An arginine on a helix is the most distinctive residue of this site on an XRE family transcriptional regulator from Cyanophyceae. The binder is an antibody Fv, with heavy and light chains each numbered sequentially. Residues without a chain label belong to the target. Nothing here comes from experiment: structures and effects on binding are all computed.

Target sequence: MLTAEEFRFARAIDLERLTGIDASCFAAWSKTRQISERNLEAIATALSMTKGEVLRGFELRRQDTQLATQVSSRLKELTAS

Starting design: VH: EVQLQQSGPVLVKPGASVKISCKASGYTSIGSAIHWVRQSNGKSLEWIGRIYLFTDITSYKHNFKDKASLTVDKSSSTAYMELHSLTSEDSAVYYCARLDFDYWGQGTTLTVSS VL: QAVVTQESALTTSPGETVTLTCRSSTGAVTDGYYVNWVQEKPDHLFTGLIAGTNKRLPGVPARFSGSLIGDKAALTITGAQTEDEAIYFCALESRLLVVFGGGTKLTVL

Predicted complex (target, then binder):
């Protein structure tokens, strides 16, 4: 049984291998794309998670993505001349 | 313990279609996904495709996309591969295997003969 | 399209350490691949040894180990035994597609 925290740090390509769902879908759902109820249920079943745990996992991944974007922008400012 | 039981040997004429089954036996499930692989003339293995049970997603090697159709019956824990438009070049032993290739079926011999 | 290459044959003796390799034509075998090692014994008896590059599957003897060495995947048998005489296939999985190598026939004298 995968936890929401484990899901948070799983590579998209490992989630792809476990579910058959293209890694780009996990990336998009971890950014801005809404996930359908059908896909949410399929992922939960495939990973032996509850739908709530999958949703929490995606929310944590989304927060990480937002932070990474903020850090990348700051680093670009540091190299600007 | 995982055991995969495949349907028996098949002899058909060119142009026919056949359906091969792969069933988990005992207290064992077929897991989350099933690969299908063939071995011709006791030599190299060719991966045909894989089906995921809970997402209903299939993936095929490009040259098998029009040759093979993979399905699963979740209620019976049985995976199926249908092979279409058979030619003598399709004569081989066909295997099912779990996602990690940890357990394999016993093989199904397919002979396509005029 | 990727070609996966293995040694066609290797010979070893009981107690020796032998390493089988698995190379991809498209580049180095990295941690972006899911690498499986499978043993074929007489009468088409297939069993899995290693999944995910280095995970020994349940029931597999401890003398079998998997790794990445340089740009290849490797299966190492530390202290080979006569019962290890078999054909060994690697399978490289990436992006939901799988390619088998041609297999290595290991002879244990």
């Amino acid at each position: 049984m995968l936890t929401a925290e484990e899901f948070r740090f799983a590579r998209a390509i490992d989630l792809e291998r476990l579910t058959g769902i293209d890694a780009s879908c996990f990336a998009a759902w971890s950014k801005t794309r809404q996930i359908s109820e059908r896909n949410l249920e399929a992922i939960a079943t495939a990973l032996s998670m509850t739908k709530g745990e999958v949703l929490r996992g995606f929310e944590l991944r989304r927060q990480d993505t937002q932070l990474a974007t903020q850090v990348s922008s700051r680093l670009k400012e540091l190299t600007a001349s | 313990e995982v055991q995969l039981q495949q349907s028996g040997p098949v002899l058909v004429k060119p142009g026919a279609s056949v359906k091969i089954s792969c069933k988990a036996s005992g207290y064992t499930s077929i897991g989350s996904a099933i690969h299908w692989v063939r071995q011709s003339n006791g030599k190299s293995l060719e991966w045909i495709g894989r089906i995921y049970l809970f997402t209903d997603i299939t993936s095929y090697k490009h040259n098998f996309k029009d040759k093979a159709s993979l399905t699963v019956d979740k209620s019976s824990s049985t995976a199926y591969m249908e092979l279409h438009s058979l030619t003598s070049e399709d004569s081989a032993v066909y295997y099912c295997a779990r996602l990690d290739f940890d357990y394999w079926g016993q093989g199904t011999t397919l002979t396509v003969s005029s | 399209q990727a070609v996966v290459t293995q040694e066609s044959a290797l010979t070893t003796s009981p107690g020796e350490t032998v390493t089988l390799t698995c190379r991809s034509s498209t580049g180095a075998v990295t941690d972006g691949y899911y690498v499986n090692w499978v043993q074929e014994k007489p009468d088409h008896l297939f069993t899995g040894l290693i999944a995910g590059t280095n995970k020994r599957l349940p029931g597999v003897p401890a003398r079998f180990s998997g790794s990445l060495i340089g740009d290849k995947a490797a299966l190492t048998i530390t202290g080979a035994q006569t019962e290890d005489e078999a054909i060994y296939f690697c399978a490289l999985e990436s992006r939901l597609l799988v390619v088998f190598g041609g297999g290595t026939k290991l002879t244990v004298l």

At the outset, that arginine, R17, forms salt bridges with heavy D100 and light E93 and lies against heavy Y52, heavy L99 and light Y34. Nearby, light D31 pairs with R11, and light R95 with E16 and D22.

What happens when heavy I34V, heavy Y52H and light S94R are made together?

Prediction: Binding weakens, and the starting design remains the running best. Heavy H52 keeps the tyrosine's hydrogen bond to the R17 backbone and adds one to G20, but no longer nestles against R17 and L18. The salt bridges to R11 and E16 also disappear. The other mutated positions make no lasting contact, and no single mutation can be blamed.

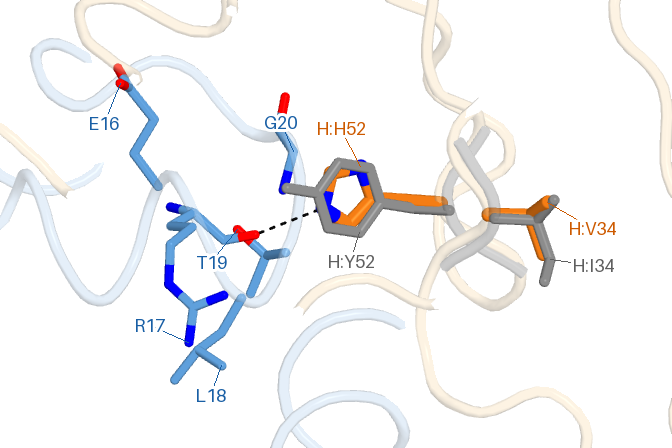
Heavy Y52H and I34V near E16 to G20, with old side chains gray, new ones orange and target residues blue. The close-ups each come from a single predicted structure, whose polar contacts are dashed; some don't hold up in repeat predictions, and the text doesn't count them.

How does heavy Y52H fare alongside heavy T28S and A33V?

Prediction: The combination is advantageous and becomes the running best. The pose shifts, moving heavy H52 from the R17–G20 stretch to A46. Heavy V33 now grazes R17 and L18, while heavy S28 stays out of contact. Heavy I30 settles against L18 and L47, and heavy R50 hydrogen-bonds to the R17 backbone. These additions may outweigh heavy F54's looser fit and heavy T55's lost bond to T19, though the mutations share the credit.

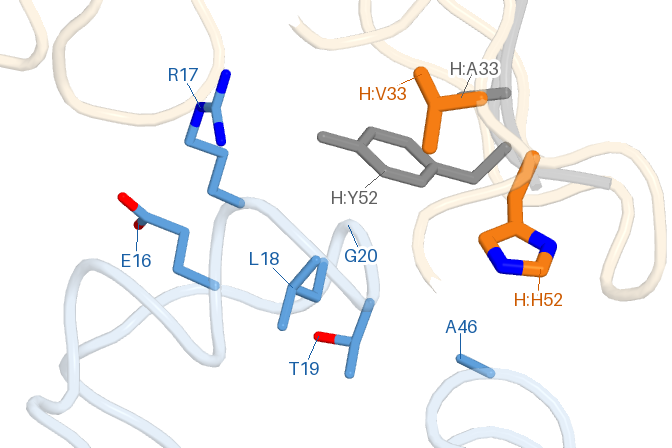
Heavy Y52H and A33V with E16 to G20 and A46.

What follows from heavy I30V, heavy G31I and light N36Y?

Prediction: A large loss, with no reliable pose. Heavy I30 had rested on L18 and L47, heavy G31 had skimmed L18 and A46, and light N36 had brushed R17. Shortening the first may cost hydrophobic contact, while enlarging the others may cause crowding.

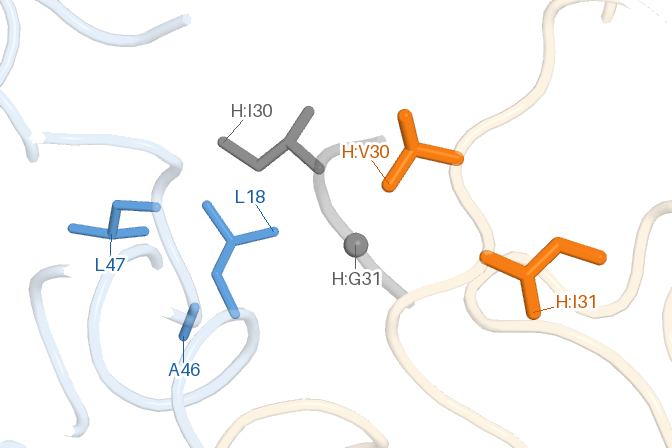
Heavy I30V and G31I, overlaid on the earlier pose, near L18, A46 and L47.

What does heavy R50T do on its own?

Prediction: It is severely damaging, leaving the complex uncertain. The arginine had hydrogen-bonded to the R17 backbone, and threonine is probably too short to reach it.

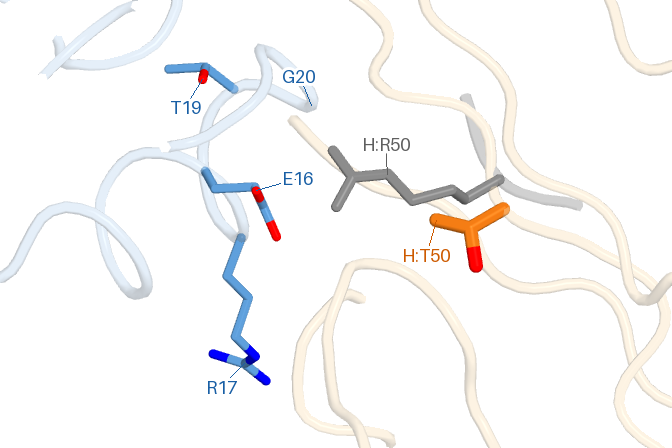
Heavy R50T with E16, R17, T19 and G20.

And heavy I34V, taken alone?

Prediction: It is tolerated, and the running best stands. Neither side chain contacts the target steadily, which may be why one methyl group matters so little.

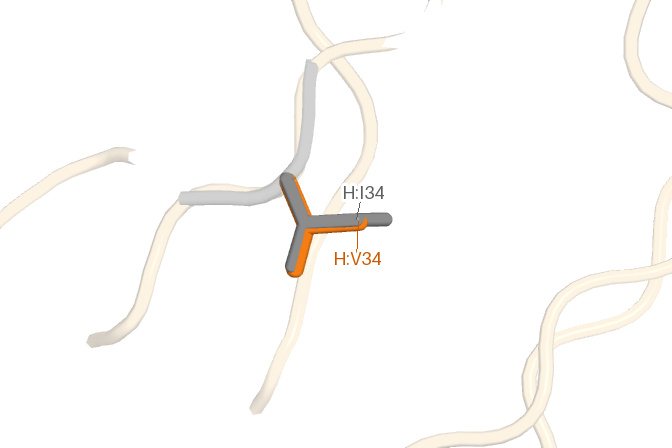
Heavy I34V, with no target residue close enough to draw.

What is the effect of light G32L?

Prediction: Binding weakens sharply. Both residues only graze I13, but the pose shifts. The contacts do not explain the loss; perhaps this loop needs glycine's small size or flexibility.

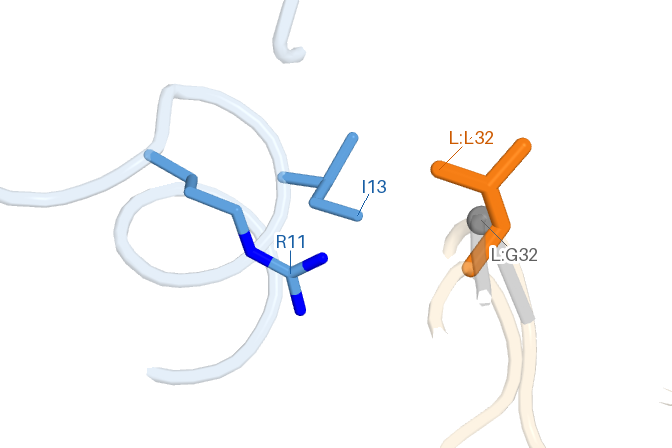
Light G32L beside R11 and I13.

How does heavy V33N turn out?

Prediction: The loss is large, and no dependable pose emerges. Valine had lightly touched R17 and L18. A polar amide may be poorly suited to a spot beside leucine's hydrocarbon side chain.

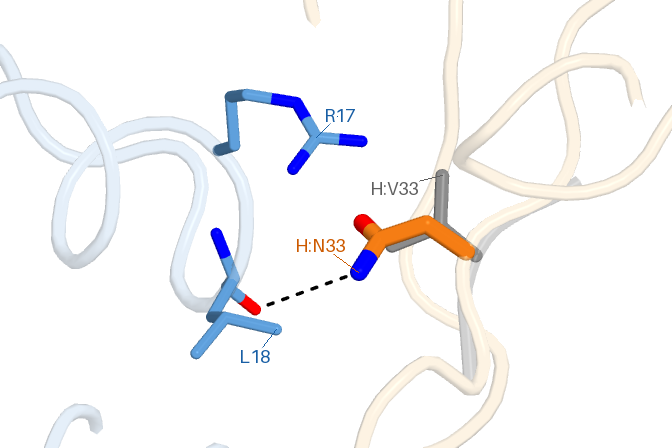
Heavy V33N next to R17 and L18.

What comes of light R95F?

Prediction: It is highly damaging, and the binder cannot be placed reliably. In the running best, this arginine only brushes E16. Still, with both E16 and D22 nearby, a positive charge plausibly suits the area better than a nonpolar ring.

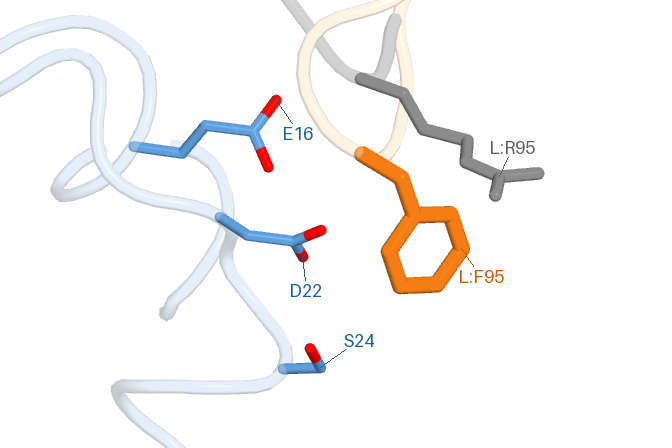
Light R95F with E16, D22 and S24.

What about heavy V33Y, heavy L99A and light E93L together?

Prediction: Binding weakens greatly, with no trustworthy pose. All three original residues met R17: heavy V33 faintly, heavy L99 through its side chain and a backbone hydrogen bond, and light E93 through a salt bridge. Added bulk, a trimmed side chain and a missing charge could each contribute.

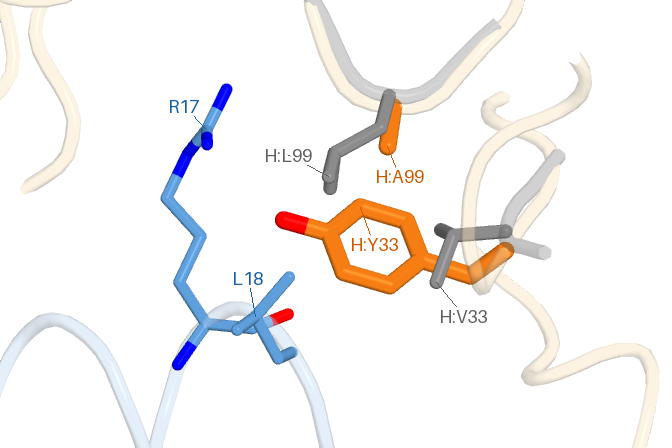
Heavy V33Y and L99A, superimposed on the earlier pose, near R17 and L18.

Where does light L96N lead?

Prediction: To a large loss and an unresolved pose. Leucine had lain against E16 and G20. Glycine leaves the target's backbone exposed, and a nonpolar side chain probably covers that surface better than asparagine.

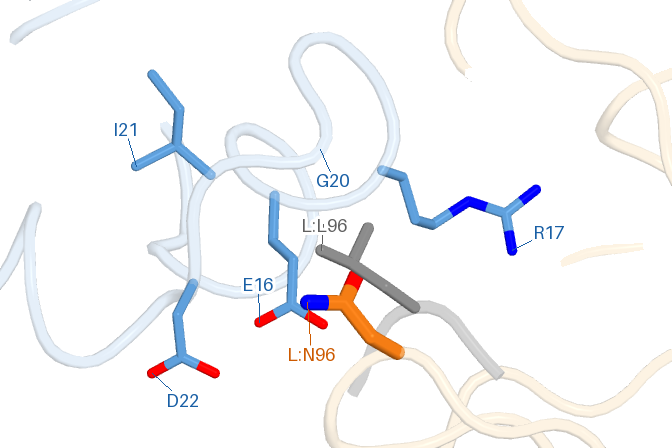
Light L96N with E16, R17, G20, I21 and D22.

How do heavy F54L, light Y34R and light R95K fare as a group?

Prediction: They are very damaging, and no convincing complex forms. Heavy F54 and light R95 had only skimmed T45 and E16, respectively, whereas light Y34 had flanked R17 and hydrogen-bonded to it. Placing another arginine there could cause repulsion, although this mutant does not isolate that effect.

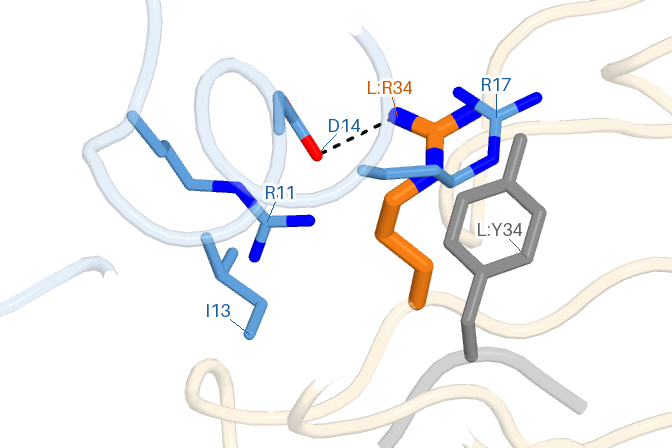
Light Y34R among R11, I13, D14 and R17.

What changes with heavy I57V?

Prediction: Binding weakens. Isoleucine covered G20 and I21, but valine reaches only G20, and heavy T55 loses T45. Heavy I30 picks up M1 and L2, and heavy H52 bonds to the L18 backbone, apparently without compensating. The longer side chain seems useful for reaching I21.

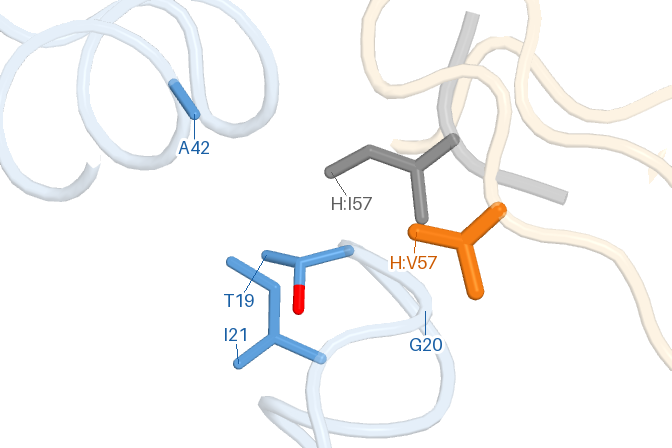
Heavy I57V with T19, G20, I21 and A42.

What does heavy F54L do by itself?

Prediction: It strengthens binding and joins the running best. Leucine sits against T45, which phenylalanine had merely grazed, perhaps because it fits the helix surface more easily. This suggests that the light-chain mutations drove the loss when the three were combined.

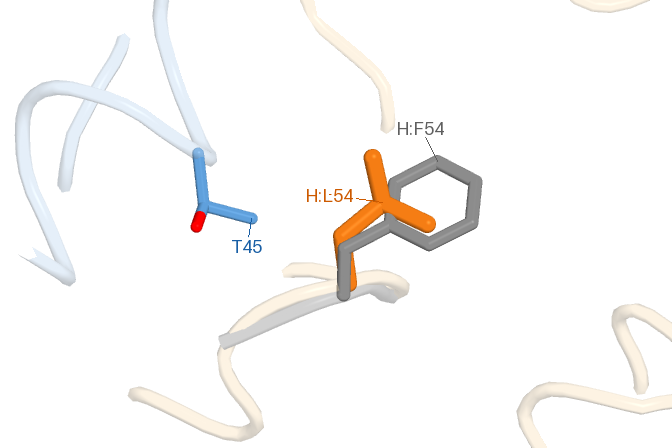
Heavy F54L beside T45.

What is the result of light Y34L?

Prediction: A large loss. Tyrosine lay against R17 and, in this running best, hydrogen-bonded to D14. Leucine touches I13 and R17 but cannot make that bond. The pose shifts: heavy R50 trades the R17 backbone for G20, heavy H52 leaves A46 for T19 and G20, and heavy I30 loses L47. A flat ring may hold the arginine in position better.

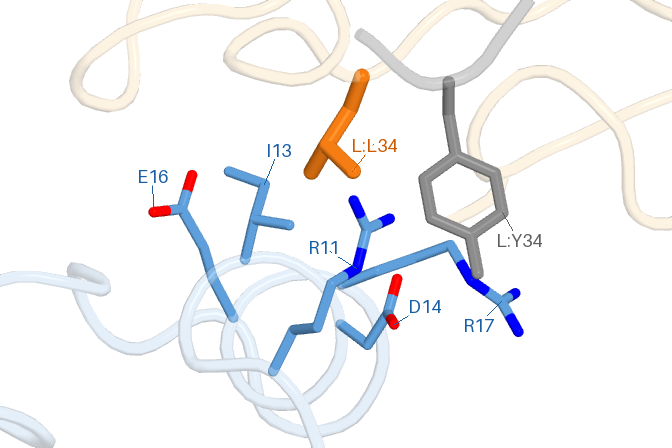
Light Y34L with R11, I13, D14, E16 and R17.

How does heavy S32N affect the design?

Prediction: It brings a gain and is carried into the running best. Neither serine nor asparagine has a persistent target contact, so the interface offers no explanation. An effect on loop shape is possible.

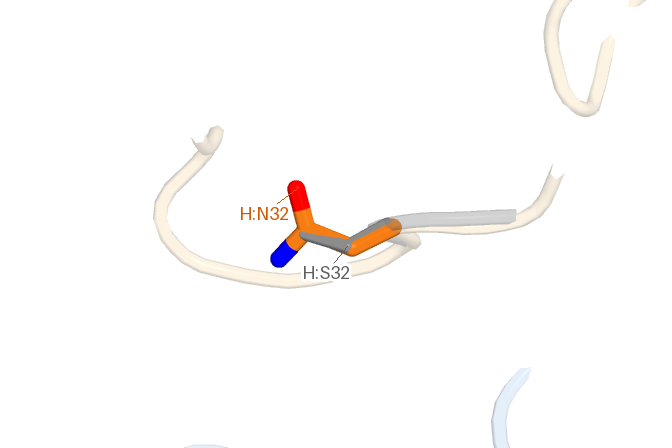
Heavy S32N, with no target residue near enough to show.

What happens with heavy I30L, G31I and L54Y?

Prediction: Together they are strongly damaging. Heavy position 30 gives up L18 and L47 for a glancing touch on S48, and position 31 loses its faint contacts with L18 and A46. Heavy Y54 meets T45 more fully than leucine does in this running best, and light R95 swaps its backbone hydrogen bond to E16 for a salt bridge. Leaving the target's leucines is a plausible cause, but the mutations are not separated.

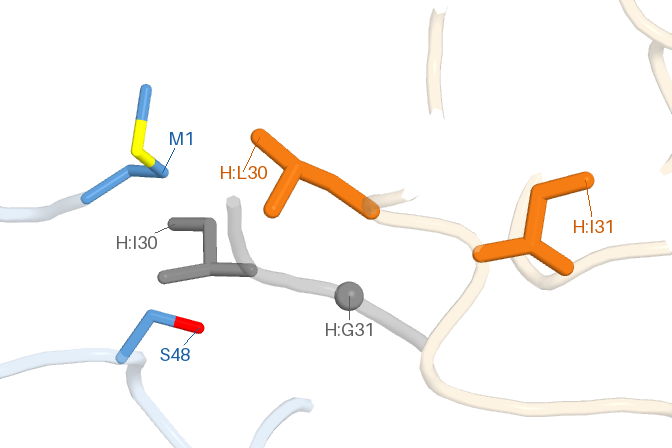
Heavy I30L and G31I near M1 and S48, with the old binder overlaid on the new pose.

What does light Y34W do?

Prediction: It is tolerated, with no clear change, so the running best keeps tyrosine. Both rings lie against R17. Given the loss with leucine, an aromatic face seems to matter more than tyrosine's hydroxyl.

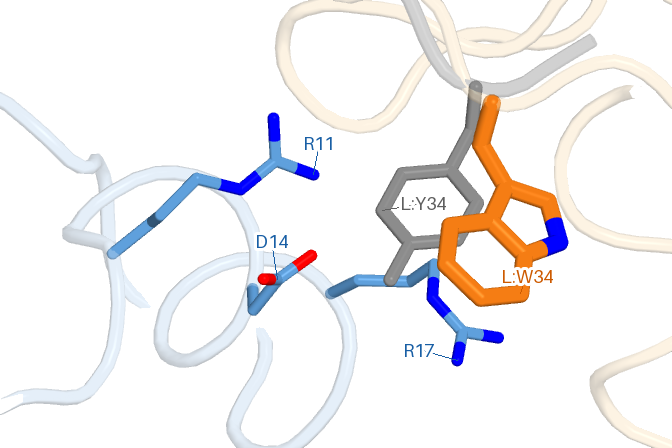
Light Y34W with R11, D14 and R17.

The best design overall carries heavy T28S, S32N, A33V, Y52H and F54L, with the light chain unchanged. It has a confidently modelled interface and is predicted to bind far better than the start.

Final design: VH: EVQLQQSGPVLVKPGASVKISCKASGYSSIGNVIHWVRQSNGKSLEWIGRIHLLTDITSYKHNFKDKASLTVDKSSSTAYMELHSLTSEDSAVYYCARLDFDYWGQGTTLTVSS VL: QAVVTQESALTTSPGETVTLTCRSSTGAVTDGYYVNWVQEKPDHLFTGLIAGTNKRLPGVPARFSGSLIGDKAALTITGAQTEDEAIYFCALESRLLVVFGGGTKLTVL

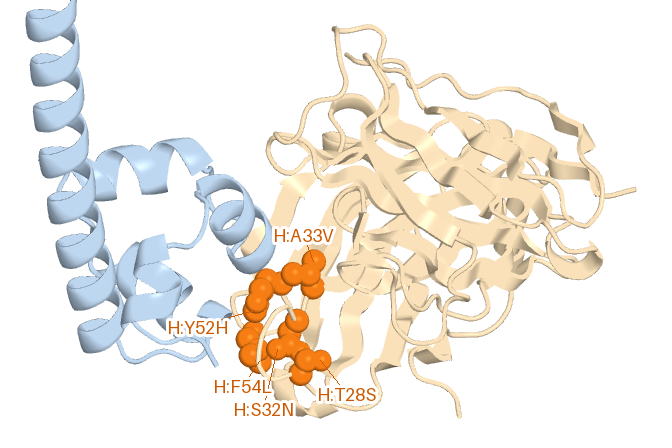
The final complex, with the target pale blue, the binder pale orange and side chains that differ from the start as orange spheres.

The predictions favor a binder that surrounds R17: acidic side chains at heavy D100 and light E93, an aromatic ring at light 34, and hydrogen bonds from the heavy L99 backbone and the long side chain of heavy R50. Around that center, they favor hydrophobic cover, with heavy I30 on L18 and L47, heavy I57 on G20 and I21, and light L96 on E16, G20 and I21. Heavy H52 and T55 line the helix bearing A46, where leucine is preferred to phenylalanine at heavy 54. Arginine suits light 95 beside E16, and asparagine at heavy 32 helps for reasons the contacts leave open.

The predictions argue against shortening heavy R50 or I57, putting asparagine at heavy 33 or light 96, and replacing light G32 or Y34 with leucine or light R95 with phenylalanine. Changes to heavy I30 and G31 also look risky, though they were tried only in combination.